# Variations on a minibinder for an iclR-type protein

Our target was an HTH iclR-type domain-containing protein from Streptosporangiaceae.

Target sequence: MARRSGRLLDVQEMSAPEMIVYEAVAALGMEGRPATVCAVARMTGLPEPVVGHGLDGLVAGGRVRRAGGGYVLGPHDWGLER

Starting binder: SRKFIINFLNGLYNRLVRLREAGKFREFNEEKLREFSRLIEEADRAESEEEFRRLAPEAWEVYREIMKNVR

Predicted complex (target, then binder):
Amino acid sequence: MARRSGRLLDVQEMSAPEMIVYEAVAALGMEGRPATVCAVARMTGLPEPVVGHGLDGLVAGGRVRRAGGGYVLGPHDWGLER
Amino acid sequence: SRKFIINFLNGLYNRLVRLREAGKFREFNEEKLREFSRLIEEADRAESEEEFRRLAPEAWEVYREIMKNVR
Repeated sequence: MARRSGRLLDVQEMSAPEMIVYEAVAALGMEGRPATVCAVARMTGLPEPVVGHGLDGLVAGGRVRRAGGGYVLGPHDWGLER
Repeated sequence: SRKFIINFLNGLYNRLVRLREAGKFREFNEEKLREFSRLIEEADRAESEEEFRRLAPEAWEVYREIMKNVR
């Protein structure tokens, strides 16, 4: 786990919209459903531009990646703090 | 993809710990945190897709219950 980065890549740095979008992508993934901007917006109640911006940030951080016309959880390894 | 879901759930565990340390909960149930951790471990060790599909959403629901007390 990185101790610090230019964005401080721990959960304390994610904006509320980014966290909401991240959770939506995860929820859709657990259901086996594709996480498109439209699907995430419908699930979260967030405007599509806000969802798109959140997804871009999540992709840049490795928490989400683009796949098959939508988004899936990415390889970001949070490390285990338990 | 199961591995990525487990990574996501571990991230949520870390988030809960950090929020608790920062005093962000009105009240915090340590037993629920232990239940969340146990469910993640069980999901990670699930031997079938059917078992995983039961356990991972259950862990997610416990997380949501814990988060109901965040300020």

Every structure and outcome here was predicted by computer, and none was measured.

## Y63N

Let's begin on the binder's third helix, where Y63 hydrogen-bonded to the target's E23. Changing it to asparagine gave a far poorer predicted binder than the start. No reliable pose emerged, but asparagine may simply have been too short to reach the glutamate.

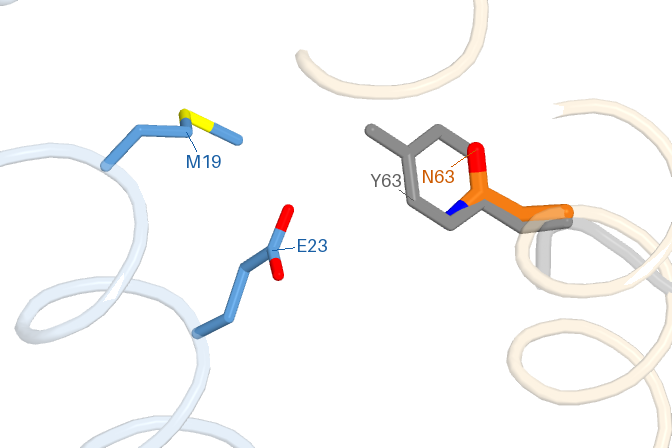
Y63N overlaid on the earlier pose near target M19 and E23, with the old side chain gray, the new one orange and target residues blue. Here and below, any dashes link polar atoms that lie close in one sampled model; a bond that most other predictions lack is treated as absent in the text.

## N7H

On the binder's first helix, N7 only grazed the target loop from P75 to W78. With histidine there, the mutant was a poorer predicted binder than the start. Its placement was uncertain; perhaps the ring was too bulky beside that loop.

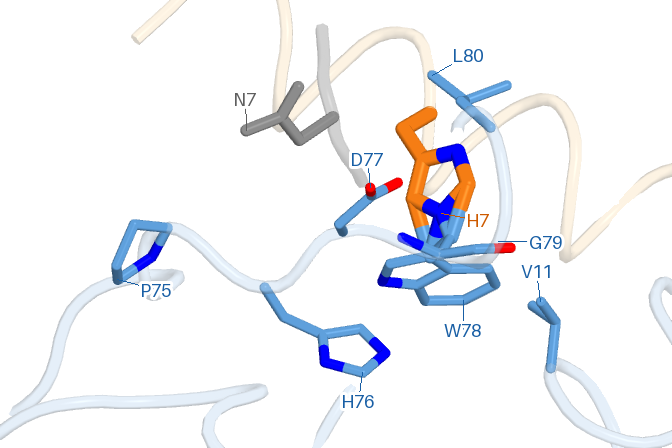
N7H beside target V11 and the loop from P75 to L80.

## F4G/L12V/R18E

These changes all lay in helix 1. F4 rested against target L73, G74 and P75, L12 brushed target M19 and E23, and R18 touched target V11 and formed a salt bridge with E81. Together they made a poorer predicted binder than the start, with no dependable pose. Placing an acid near target E81 could have hurt, as could trimming two hydrophobic side chains.

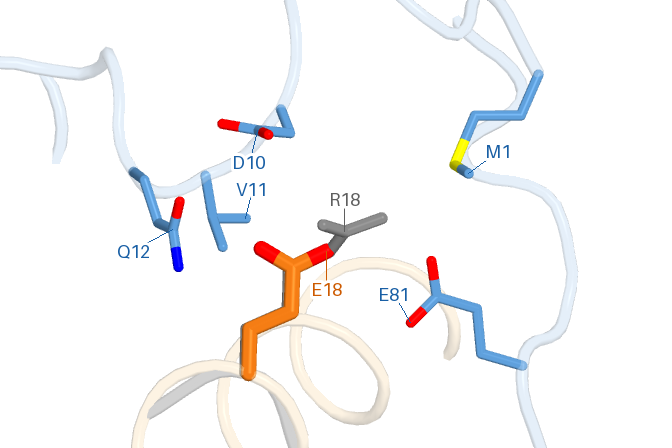
R18E overlaid on the earlier pose, near target D10, V11 and E81.

## R15L

What about leucine for R15, which lay against target V11 and M19 from helix 1? The result was a poorer predicted binder than the start, and could not be placed with confidence. Although both neighbours were hydrophobic, arginine's reach or polar tip may have mattered.

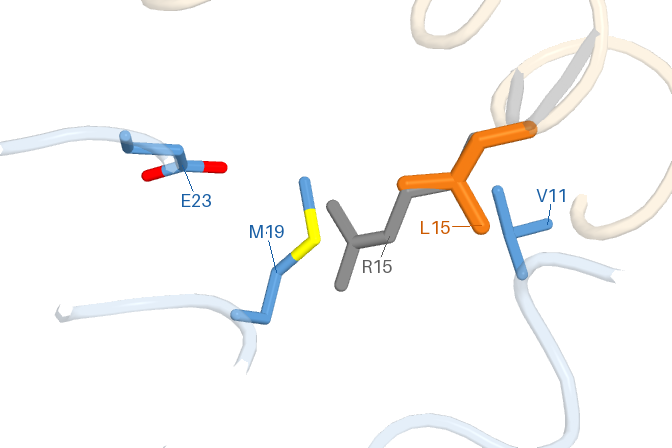
R15L overlaid on the earlier pose, near target V11, M19 and E23.

## F4E/S37E/E41D

Here F4, on the target's L73 to P75 stretch, changed along with two helix 2 residues: S37, hydrogen-bonded to target R82, and E41, which skimmed it. As a predicted binder, this mutant was about level with the start. The pose shifted, E4 still met target L73 and G74, neither E37 nor D41 held target R82, and binder R15 left target V11. Position 4 apparently did not need a ring.

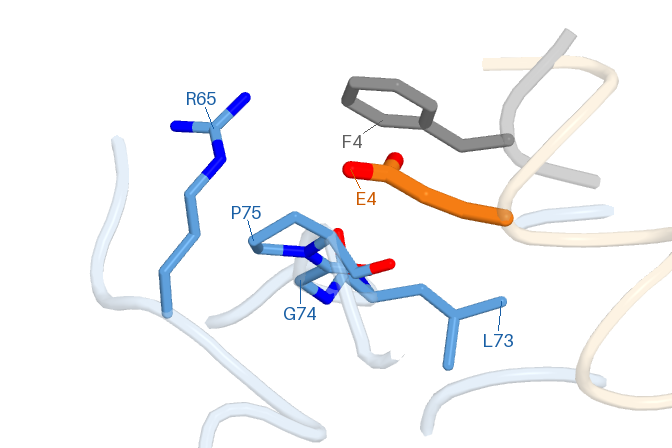
F4E with target R65, L73, G74 and P75.

## F4Y/R18G/W60K

This mutant altered F4 beside target L73, R18 beside target V11 and E81, and W60, which leaned from helix 3 onto target E23 and M30. It was a far poorer predicted binder than the start. Without a trustworthy pose, we could only suspect the loss of the arginine's or tryptophan's contacts.

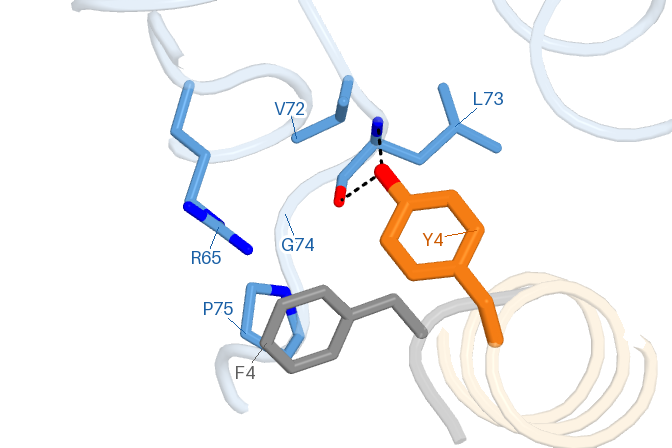
F4Y with target R65 and V72 through P75.

## F4D

Next, aspartate alone replaced the F4 ring that covered target L73 to P75. This gave neither a better nor a poorer predicted binder than the start. D4 kept only the contact with target L73, suggesting that the ring's wider packing contributed little.

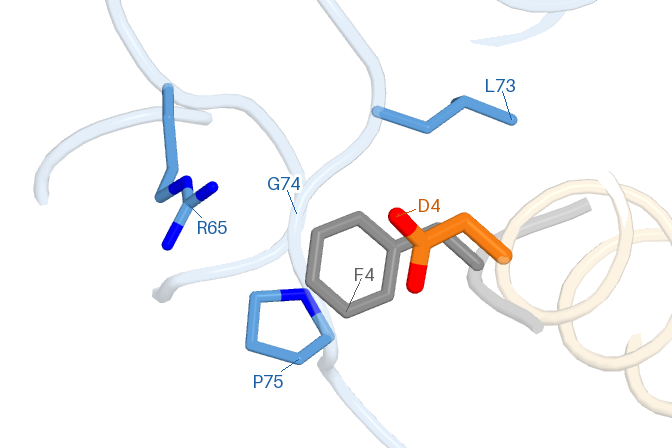
F4D near target R65 and L73 through P75.

## F4R/Y13R

Arginines replaced two helix 1 aromatics: F4, against target L73 to P75, and Y13, against target R82. A poorer predicted binder than the start resulted, with no convincing pose. R13 might have repelled target R82, though neither change was tested alone.

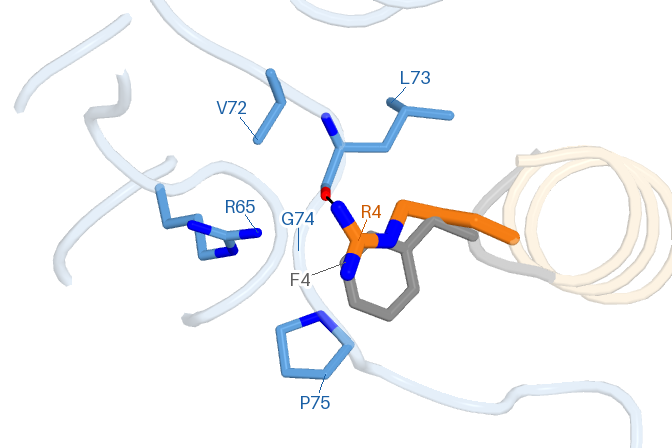
F4R with target R65 and V72 through P75.

## F8W/N14K

Still on helix 1, F8 nestled among target Y22, E23, A26 and L73, while N14 hydrogen-bonded to the backbone of target G79 and E81. Swapping in tryptophan and lysine produced a far poorer predicted binder than the start. The pose was unresolved; crowding at position 8 and lost hydrogen bonds at 14 were both plausible causes.

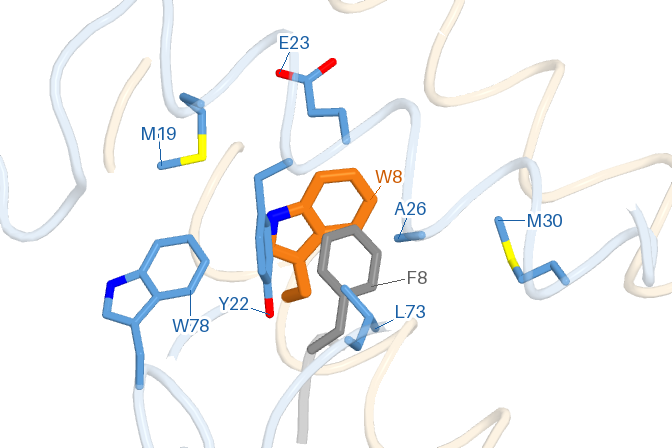
F8W among target Y22, E23, A26, M30 and L73.

## F4E

Now glutamate by itself replaced F4 over target L73 to P75. The mutant was roughly the start's equal as a predicted binder. E4 lay against target L73 and G74 in a shifted pose, while binder R15 lost target V11 and binder Y63 lost its bond to target E23. So that bond alone probably did not explain Y63N.

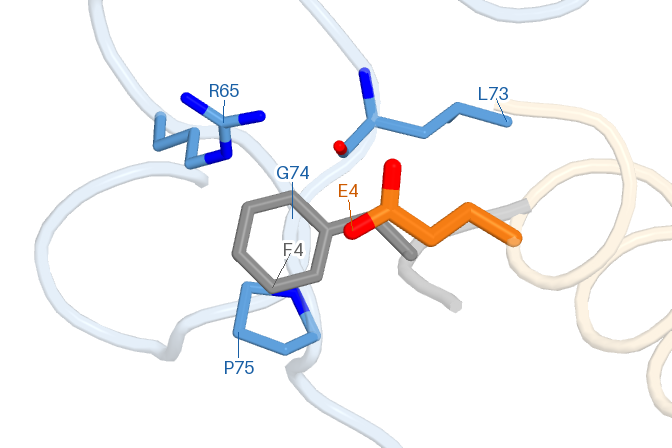
F4E beside target R65 and L73 through P75.

## N7H/E41D

This pair altered two light contacts, N7 with the target's P75 to W78 loop and E41 with target R82. It made a poorer predicted binder than the start, lacking a reliable pose. Histidine was the likelier cause, since N7H alone had done similar harm.

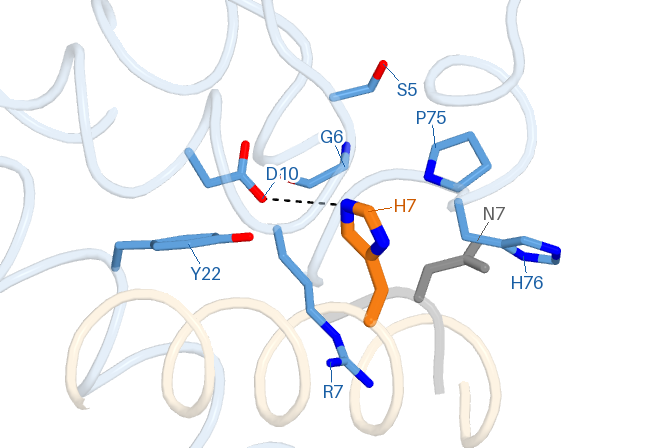
N7H with target residues including Y22, P75 and H76.

## I40D

On helix 2, I40 made only glancing contact with target R82. Aspartate there gave a better predicted binder, which replaced the start as the best design so far. D40 had no persistent target contact, although binder Y13 gained packing against target L80. The contacts offered no clear explanation.

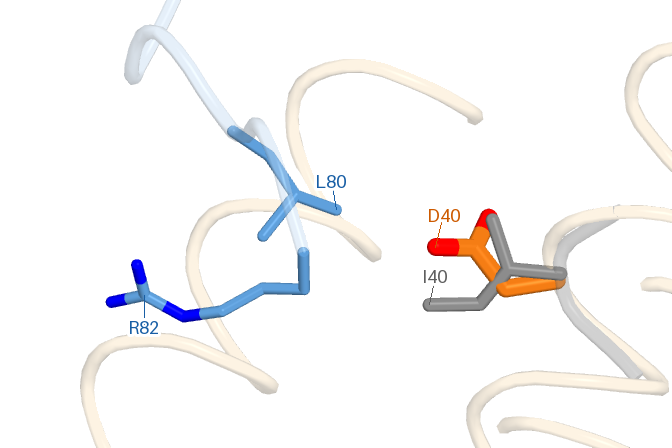
I40D with target L80 and R82.

## F4D/W60H

With D40 carried forward, the changes fell on F4, against target L73 to P75, and W60, against target E23 and M30. This mutant was a far better predicted binder and became the best design so far.

H60 kept both packing partners and added a hydrogen bond to target E23, while D4 only brushed its neighbours. Binder F8, A56 and P57 gained contact with target M30; binder N10 and Y13 left target L80, and Y63 lost its bond to target E23. Perhaps the smaller ring let the helices settle around M30. F4D's earlier neutrality pointed toward W60H, but that test lacked D40.

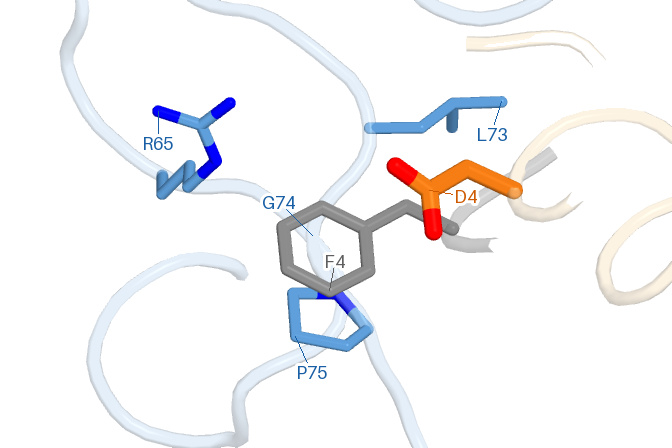
F4D with target R65, L73, G74 and P75.

## A56G

In the design now carrying D4, D40 and H60, glycine replaced A56, which sat on target M30 from helix 3. That yielded a poorer predicted binder. G56 hardly reached the methionine, so the missing methyl group probably cost packing, and glycine may also have loosened the helix.

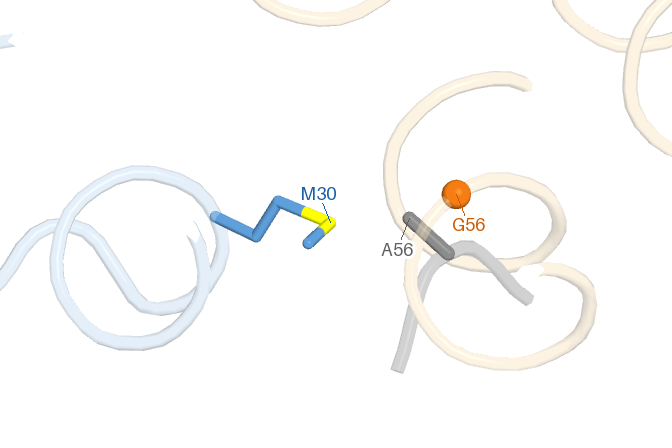
A56G beside target M30.

## Y63V/R64P

Further along helix 3, Y63 now only skimmed target M19 and E23, while R64 formed a salt bridge with that glutamate. Valine and proline here made a far poorer predicted binder than the best design so far. No pose was dependable, but proline could not supply the charge and may have disrupted the helix; valine's share remained unknown.

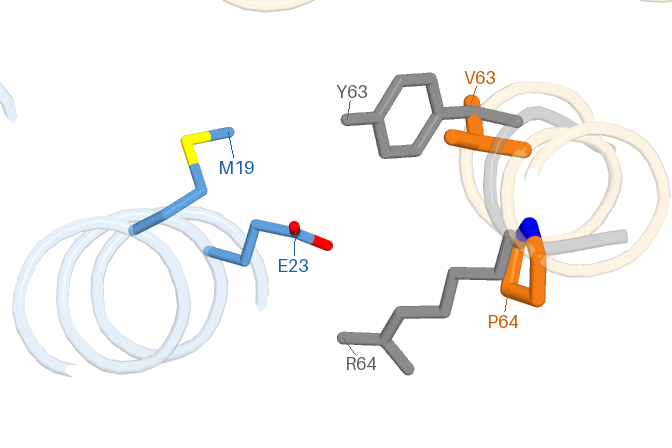
Y63V/R64P overlaid on the earlier pose, near target M19 and E23.

## N7H/R15G

Back on helix 1, N7 now made a backbone hydrogen bond with target W78, and R15 bonded to target V11's backbone and touched M19. With histidine and glycine in their places, we had a poorer predicted binder. The pose moved, H7 merely grazed target Y22, G15 grazed target V11 and Q12, and binder H60 stopped packing against target E23. Both changes may have contributed, as each position had been sensitive alone.

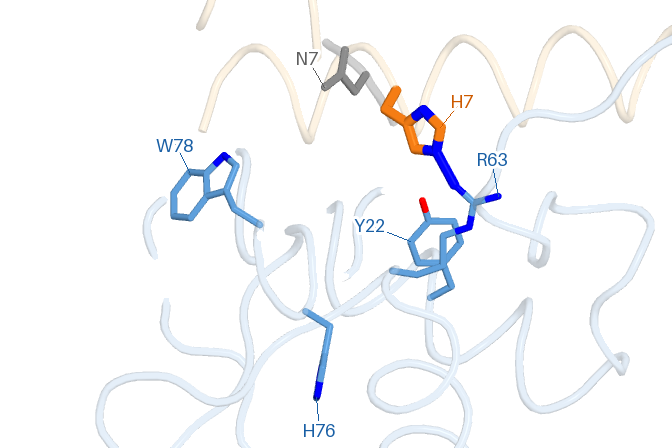
N7H with target Y22, R63, H76 and W78.

## D4N/D40I/E41D

This mutant changed three acids: D4, which lightly touched target L73 to P75, and D40 and E41, which had no lasting target contact. It was a better predicted binder and took over as the best design so far.

N4 hydrogen-bonded to target L73's backbone and packed against L73 and G74. Target R82 gained packing from the restored I40, a salt bridge from D41 and a hydrogen bond from S37, while binder L9 reached target M30. Either cluster could have helped. Since I40D had been favorable earlier, the preference at position 40 may have depended on its neighbours.

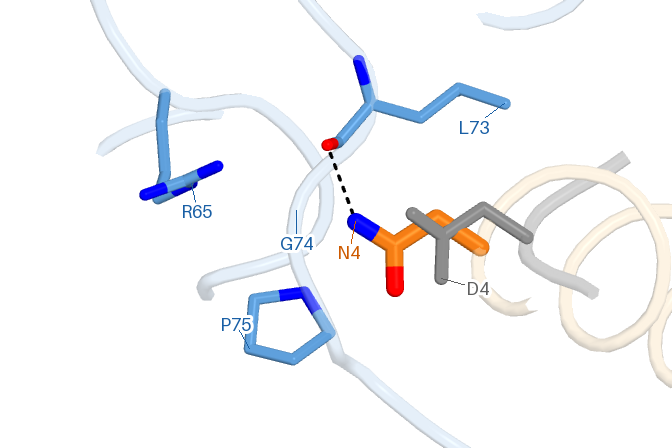
D4N with target R65, L73, G74 and P75.

## L12F/D41S

On that new background, phenylalanine replaced L12, which scarcely met target M19, and serine replaced D41, the salt-bridge partner of target R82. The pair gave a far poorer predicted binder. F12 pressed against target M19, Y22 and E23, and S41 hydrogen-bonded to target R82. The added ring may have crowded the target helix, or the lost charge pairing may have outweighed any extra packing.

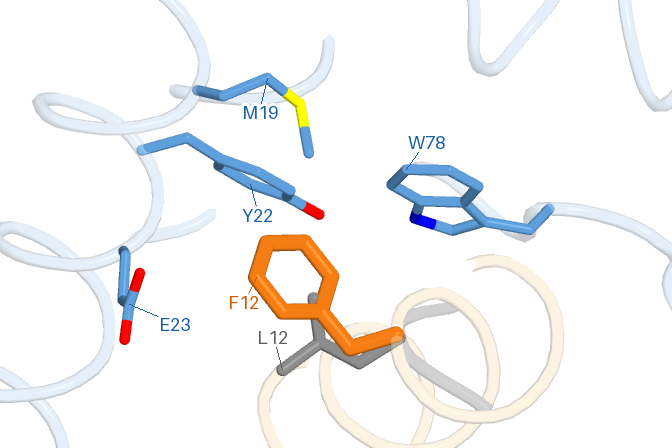
L12F among target M19, Y22, E23 and W78.

## R15F/R53Y/H60R

In the best design so far, R15 touched target M19, R53 on helix 3 bonded to target E31's backbone, and H60 engaged target E23 and M30. Changing all three left a far poorer predicted binder. F15 kept target M19, Y53 had no stable partner, and R60 formed a salt bridge with target E23. The pose shifted and binder F8, L9 and A56 all lost target M30, a loss the new salt bridge apparently could not repay.

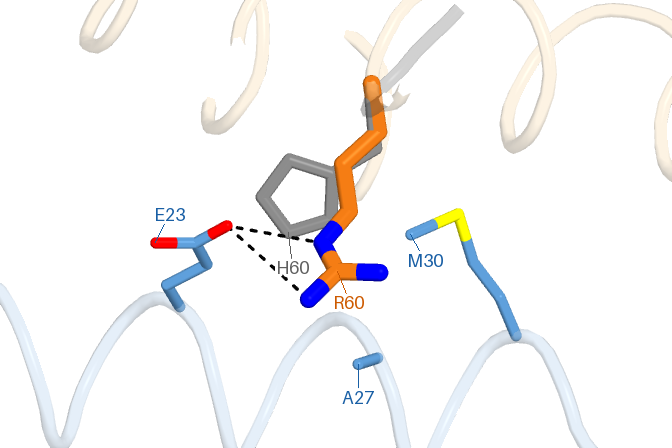
H60R with target E23, A27 and M30.

## F4N/E41D/W60H

The best design overall came from the D4N/D40I/E41D mutant. With position 40 back to isoleucine, it differed from the start by F4N/E41D/W60H and was a far better predicted binder, with a confidently modelled interface.

Its sequence: SRKNIINFLNGLYNRLVRLREAGKFREFNEEKLREFSRLIDEADRAESEEEFRRLAPEAHEVYREIMKNVR

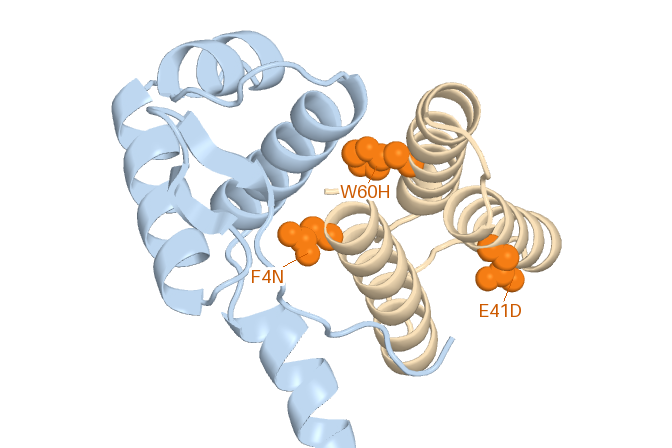
The whole final complex, target pale blue and binder pale orange, with the side chains of F4N/E41D/W60H as orange spheres.

So what did this target want? The predictions favored hydrophobic packing around target M30, from binder I5, F8, L9, A56 and P57, with F8 also spanning target Y22, A26 and L73. At target E23, they favored a compact hydrogen-bonding ring at binder position 60 and a positive charge at 64. Target R82 was held by an acid at binder 41, polar N10 and S37, and packing from Y13 and I40. Binder position 4 tolerated acids, though asparagine offered a bond to target L73's backbone, and the long binder arginines at 15 and 18 covered target M19 and V11.

The predictions disfavored the binder changes N7H, R15L, A56G and especially Y63N. More tentatively, because these came in combinations, they argued against larger rings at 8 and 12, lysine or arginine at 60, proline at 64, and giving up R18 or D41.